Biochemist: The target is a YqgE/AlgH family protein from a Saprospiraceae bacterium.

Target sequence: MKIVAGKLLVSEPFMLDPNFKRSVILICDHHEEDGTIGFVLNKTINMKINDLLATFPTFDANVYYGGPVQTDTIHYIHTLGDLLPNSVEIMEGVWFGGDFDELKNLANLELLEAKDIRFFVGYTGWSAGQLHNEIITKSWFLAEGDFNYVFNHKYLKTMWTDVLQHEGGTKSVIGQIPRLVSLS

Starting binder: SRERRREELRRKVEEALEELERNSDAESVRYLYGRFAIIVFQASLDFDSPALLEEFEAMKEARDRFANNPEAIRVPLKARFKFLLEFLE

Modelled complex:
Amino acid sequence: MKIVAGKLLVSEPFMLDPNFKRSVILICDHHEEDGTIGFVLNKTINMKINDLLATFPTFDANVYYGGPVQTDTIHYIHTLGDLLPNSVEIMEGVWFGGDFDELKNLANLELLEAKDIRFFVGYTGWSAGQLHNEIITKSWFLAEGDFNYVFNHKYLKTMWTDVLQHEGGTKSVIGQIPRLVSLS
Amino acid sequence: SRERRREELRRKVEEALEELERNSDAESVRYLYGRFAIIVFQASLDFDSPALLEEFEAMKEARDRFANNPEAIRVPLKARFKFLLEFLE
């Protein structure tokens, strides 16, 4: 399985970095010479987009923690590539970015629904060759992307296990390992 | 390391307090409220403390109470950043 946009990264069950414990990351862009960028899908911040972006139209959408890099920046992925110029397709039906002024216009025209978009603060990044080495050393498992993991909020709490179980084999066994509790 | 992450968060709190001293307009205060929320979230990843959740909820209630005068949240927001500075040593 190759590193490409639209694939998922699933953290190993004993990951020590608290940013990535039991995390699922959507790969948004991958270049062999430039590295990789992705968003953590399954961590919420308990804030709404209007709490963070005062100039955005009234819109009831949660904000997610995309990763520890540049957490003063908001990014978005969405299903509206036909309507939002300069969007980059990550996988079939899923786009990254696009013109912010046009996104605001779509919201004002009621052409944007909460189910169409996800907002993230920060992102996750790897330098060239870094992610490949981390996969080889089993820090991350690659998994097939799925539109439902990206946009269906029903599975946010169970996503890490669900993705591993869907992959089957040894990954399915790993997905049964219980969450470790820090007693310090 | 946890200690490195603590020091980075402390620096962000200090910067936010300095910005709050310089800027009092509604847009600046709203931006700094967002910064506060993100810092609390990042701290909660390393420090399992009910005080962090309590401070987040208290600040959210203050923002809701002053919804018609966003500049007024500057005072409780400053107090919350001072708490975070003390919490992070």

None of these binders has been made or assayed; all structures and outcomes are predictions.

In the binder's second helix, Tyr33 rests on target Met47, and Phe41 on target Ile45 and Tyr65. With Y33F+F41I, would predicted binding stay the same?

Structural biologist: No, it would fall sharply, and no reliable pose emerges. Either the lost hydroxyl or the lost ring at 41 could be responsible.

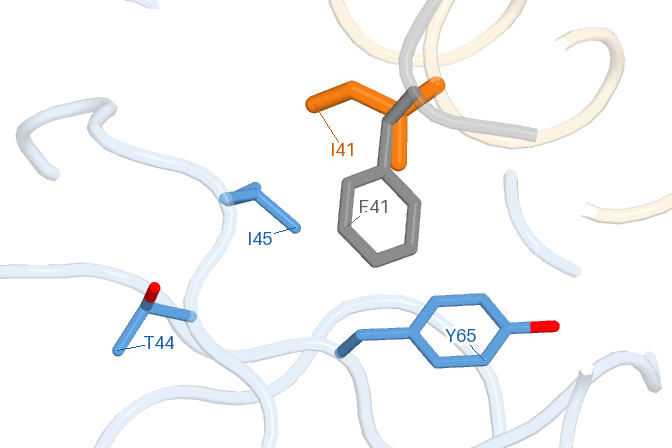
F41I beside target Thr44, Ile45 and Tyr65, with the old side chain gray, the new one orange and target residues blue. Dashes in these pictures mark polar contacts in a single prediction; only those that persist from model to model count as bonds in the text.

Biochemist: Binder Asp46 grazes target Pro18. Does D46H weaken or strengthen the association?

Structural biologist: Neither, in the prediction. Histidine settles against Pro18, but binder Arg5 leaves that proline, so the changes may cancel.

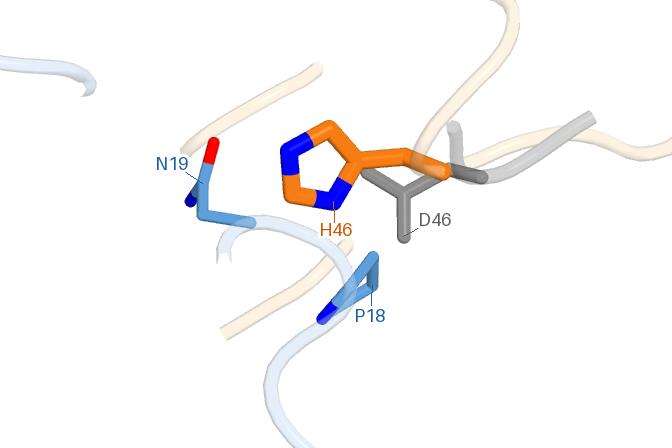
D46H with target Pro18 and Asn19.

Biochemist: Binder Lys12, in the first helix, just reaches target Thr71. Rank K12R against the template, our best design so far.

Structural biologist: The mutant is predicted to bind much more strongly and becomes the template. Arginine hydrogen-bonds to Thr71 and lies against target Asp72. Its longer reach and broad, positive tip probably suit this polar loop.

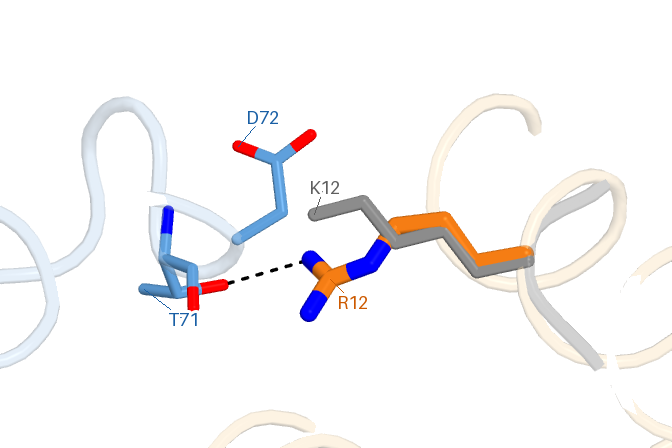
K12R with target Thr71 and Asp72, the old binder overlaid on the new pose.

Biochemist: Binder Ala37 touches target Met47, and Ile38 sits among target Ile45, Leu52, Thr71 and Val121. What happens with A37G+I38V?

Structural biologist: Predicted binding improves, and both substitutions stay. Valine keeps those partners, while glycine hardly meets Met47. Less bulk may let the helix seat better, though this mutant cannot apportion the credit.

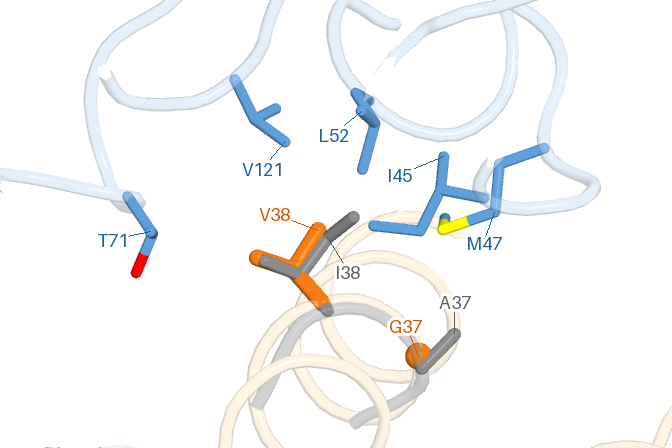
A37G+I38V with target Ile45, Met47, Leu52, Thr71 and Val121.

Biochemist: Val38 now occupies that site, and binder Leu45 touches target Pro18, Asn19 and Tyr65. Would V38L+L45M leave binding unchanged?

Structural biologist: No, computed binding drops steeply. Leu38 loses target Ile45 and Thr71, and Met45 trades Tyr65 for Lys43. Both remain hydrophobic, so shape is the likely problem, at either site or both.

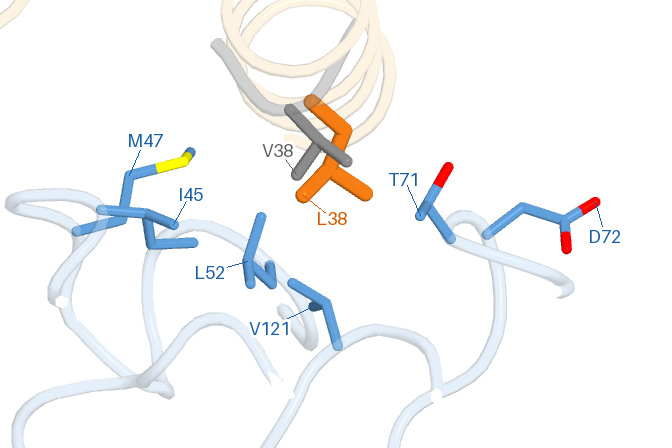
V38L with target Ile45, Met47, Leu52, Thr71, Asp72 and Val121.

Biochemist: Binder Tyr31 lies across target Leu52, Leu53 and Ala54. Does Y31L strengthen or weaken binding?

Structural biologist: It strengthens it in the model, giving a new template. Leucine keeps Leu52 and Ala54, and binder Tyr33 gains target Asp51. A compact aliphatic group may fit this nonpolar patch better than a phenol.

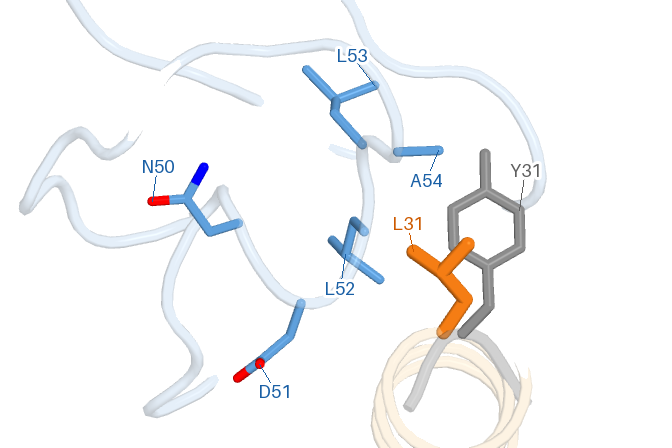
Y31L with target Asn50, Asp51, Leu52, Leu53 and Ala54.

Biochemist: Binder Leu45 meets target Pro18, Asn19 and Tyr65, while Lys60, in the third helix, hydrogen-bonds to target Asn46. How does L45N+K60Q rank?

Structural biologist: The template is predicted to bind more strongly. Asn45 hydrogen-bonds to Asn19 but loses Tyr65, and Gln60 bonds to the backbone of target Ile45 and Asn46. These bonds may not repay the lost hydrophobic contact or charge.

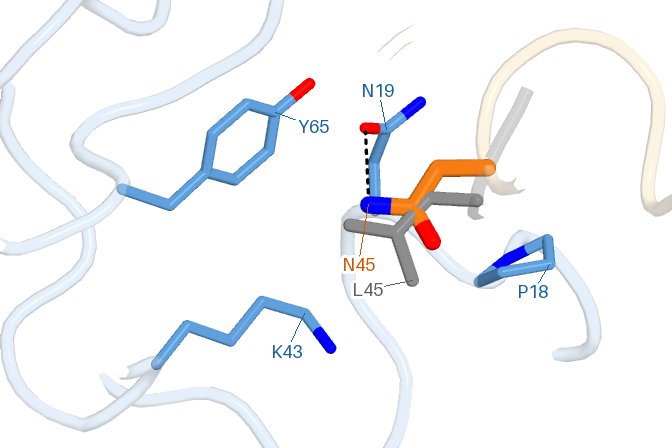
L45N with target Pro18, Asn19, Lys43 and Tyr65.

Biochemist: In this template, binder Asp46 hydrogen-bonds to target Asn19. What happens if we go with D46H now?

Structural biologist: Predicted binding gets much weaker. Histidine again leans on Pro18, but the Asn19 bond disappears. Aspartate lacked that bond earlier, which may explain why the same substitution was harmless then.

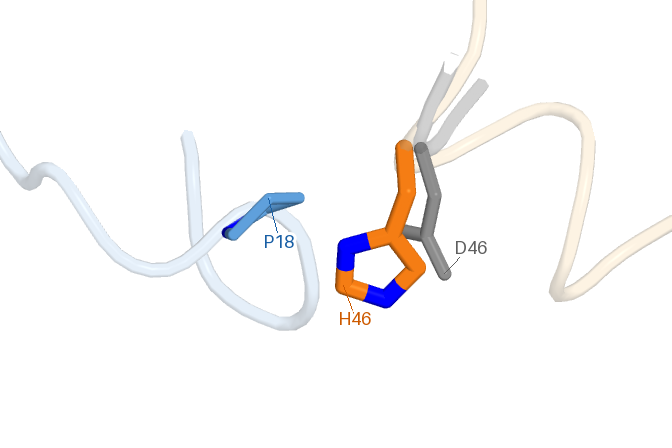
D46H with target Pro18, the old binder overlaid on the new pose.

Biochemist: Binder Gly37 skims target Ile45 and Met47. If G37A were the only difference, would binding hold?

Structural biologist: No, it is expected to decrease. Alanine regains Met47, but binder Tyr33 loses target Asp51 and Lys60 loses its bond to target Asn46. This isolates a benefit of glycine, probably a closer approach.

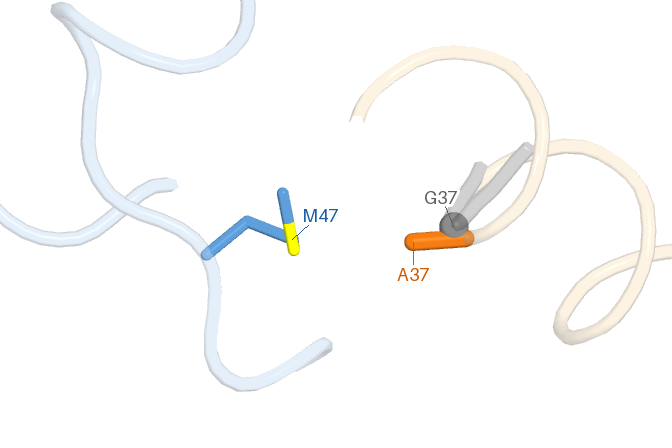
G37A with target Met47.

Biochemist: Binder Glu57 hydrogen-bonds to target Asn46, and Leu45 covers target Pro18, Asn19 and Tyr65. Does L45T+E57M weaken or strengthen the association?

Structural biologist: It greatly weakens the predicted association, leaving no trustworthy pose. Threonine may be too short, and methionine cannot replace a carboxylate's hydrogen bonding, but their effects are inseparable here.

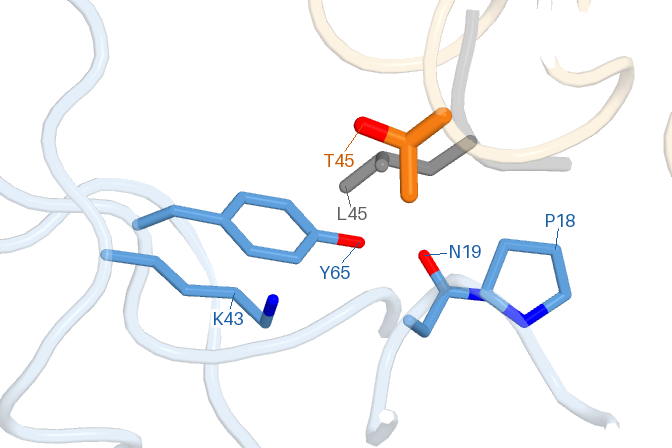
L45T with target Pro18, Asn19, Lys43 and Tyr65.

Biochemist: Binder Pro50 and Glu54, in the third helix, make no lasting target contact. Which binds more strongly, P50D+E54A or the template?

Structural biologist: The template, by a wide predicted margin. Neither new residue engages the target, yet binder Phe56 loses target Met47 and Lys60 loses target Asn46. The helix may shift, although the contacts do not show why.

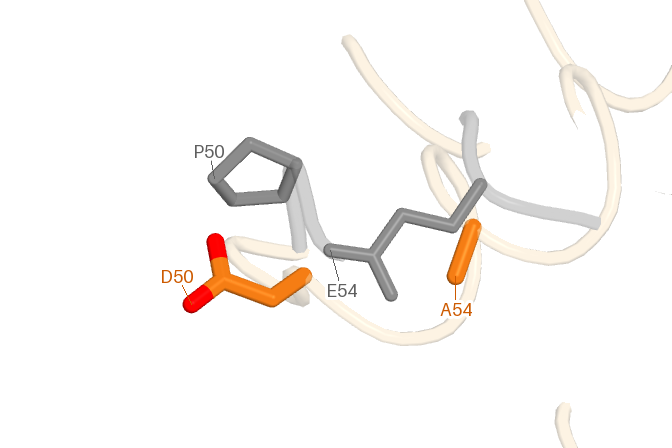
P50D+E54A, the old binder overlaid on the new pose, with no target residue close enough to draw.

Biochemist: Binder Arg30 hydrogen-bonds to the backbone of target Asn50. Gln42 touches target Tyr65 and bonds to Thr71 and the Pro68 backbone. What does R30A+Q42L do?

Structural biologist: Modelled binding gets far weaker. Ala30 only brushes target Asp51, while Leu42 still touches Tyr65 and Thr71. Neither side chain can hydrogen-bond, which plausibly explains the loss.

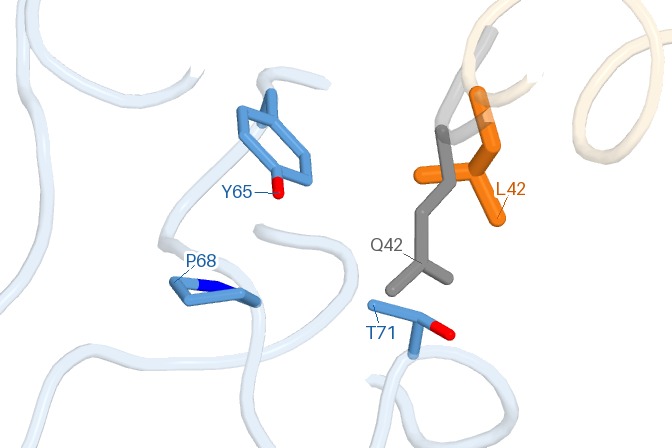
Q42L with target Tyr65, Pro68 and Thr71.

Biochemist: Binder Glu55 has no persistent partner on the target. Would binding stay the same with E55Q?

Structural biologist: No, the prediction is a large decrease. Glutamine finds no partner either, but binder Leu31 loses target Leu52, and Val38 loses target Val121. The effect looks indirect, and its cause is unclear.

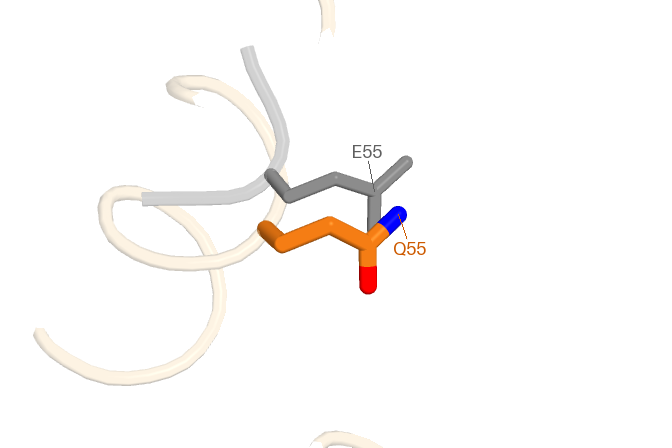
E55Q, with no target residue close enough to draw.

Biochemist: Binder Arg30 bonds to target Asn50, and Val38 nestles among target Met47, Leu52, Thr71 and Val121. Does R30A+V38I strengthen or weaken binding?

Structural biologist: It weakens predicted binding considerably. The Asn50 bond goes, and Ile38 misses Met47. Both R30A mutants fare badly, which casts suspicion on that substitution without isolating it.

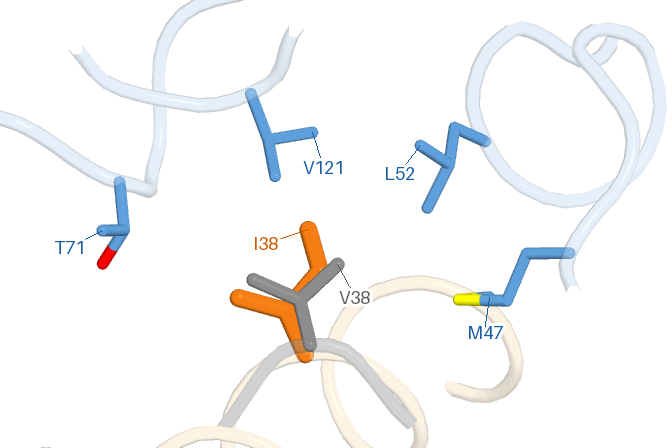
V38I with target Met47, Leu52, Thr71 and Val121.

Biochemist: Binder Ser24 sits in a loop without steady target contact. Rank S24G against the template.

Structural biologist: The template appears far stronger in the model. Glycine makes no lasting contact either, and binder Leu31 loses target Leu52. A floppier loop might unsettle the second helix, but that is conjecture.

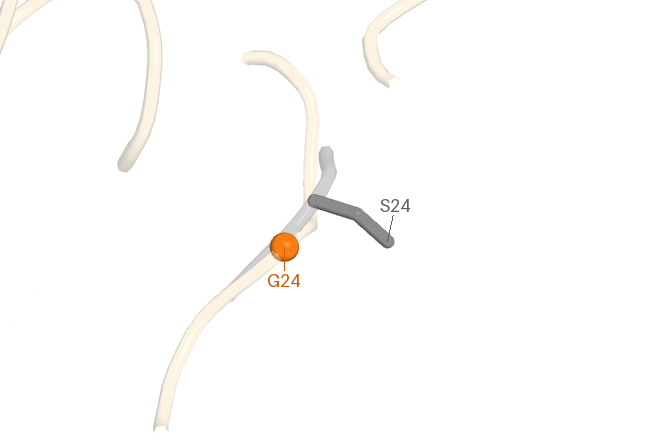
S24G, with no target residue close enough to draw.

Biochemist: Binder Gln42 lies against target Tyr65, bonding to Thr71 and the Pro68 backbone. What happens with Q42W?

Structural biologist: Predicted binding gets much weaker, with no dependable pose. The indole is probably too bulky and, like leucine, cannot reproduce the amide's hydrogen bonds.

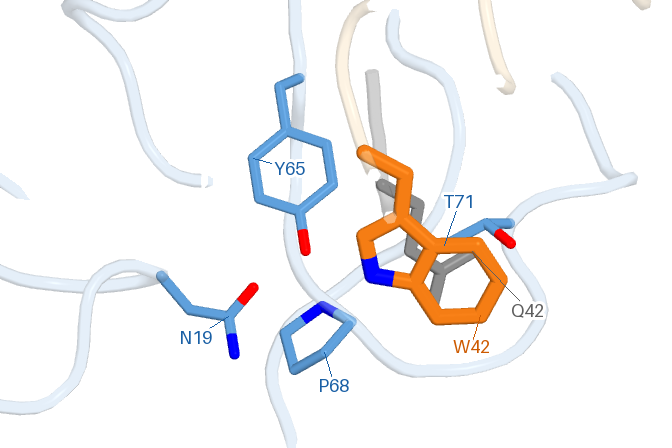
Q42W with target Asn19, Tyr65, Pro68 and Thr71.

Biochemist: Binder Phe41 spans target Thr44, Ile45 and Tyr65. Would F41N alone leave binding as it is?

Structural biologist: No, computed binding falls a long way. Asparagine retains only Ile45. Together with the earlier mutant containing F41I, this suggests the site needs a broad hydrophobic ring.

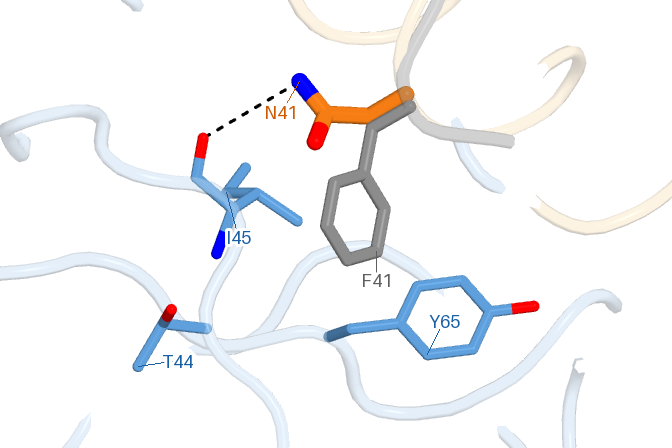
F41N with target Thr44, Ile45 and Tyr65.

Biochemist: Which design is best overall?

Structural biologist: The one carrying K12R+Y31L+A37G+I38V. It is predicted to bind far better than the start, with a confidently modelled interface.

Final binder: SRERRREELRRRVEEALEELERNSDAESVRLLYGRFGVIVFQASLDFDSPALLEEFEAMKEARDRFANNPEAIRVPLKARFKFLLEFLE

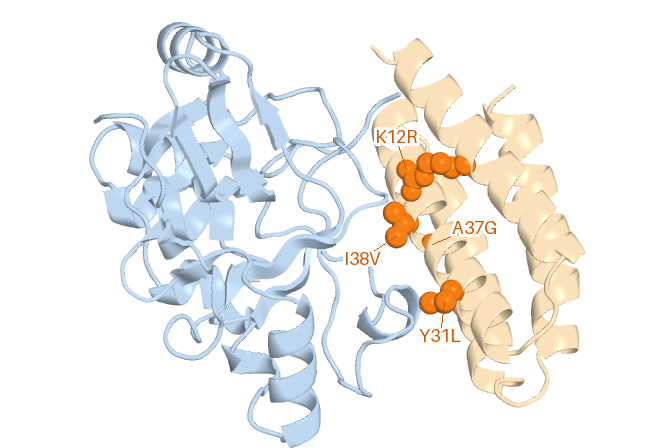
The final complex, with the target pale blue, the binder pale orange and side chains that differ from the start as orange spheres.

Biochemist: So what does this target want from a binder?

Structural biologist: The predictions favor a closely fitting hydrophobic face on the second helix. That means Leu31 against target Leu52 and Ala54, no side chain at 37, and the Phe41 ring over target Ile45 and Tyr65. Val38 by target Val121 and Leu45 by target Pro18 complete it, though neither was varied alone.

Around that face, they favor hydrogen-bonding side chains: Arg12 to target Thr71, Gln42 to target Thr71 and Pro68, and Asp46 to target Asn19. Less certainly, they favor Arg30 to target Asn50, and Glu57 and Lys60 to target Asn46.

They argue against extra bulk at 37 or 42, a smaller residue at 41, and trading those polar anchors for nonpolar groups. They also warn against treating residues outside the interface, such as binder Ser24 and Glu55, as free to change.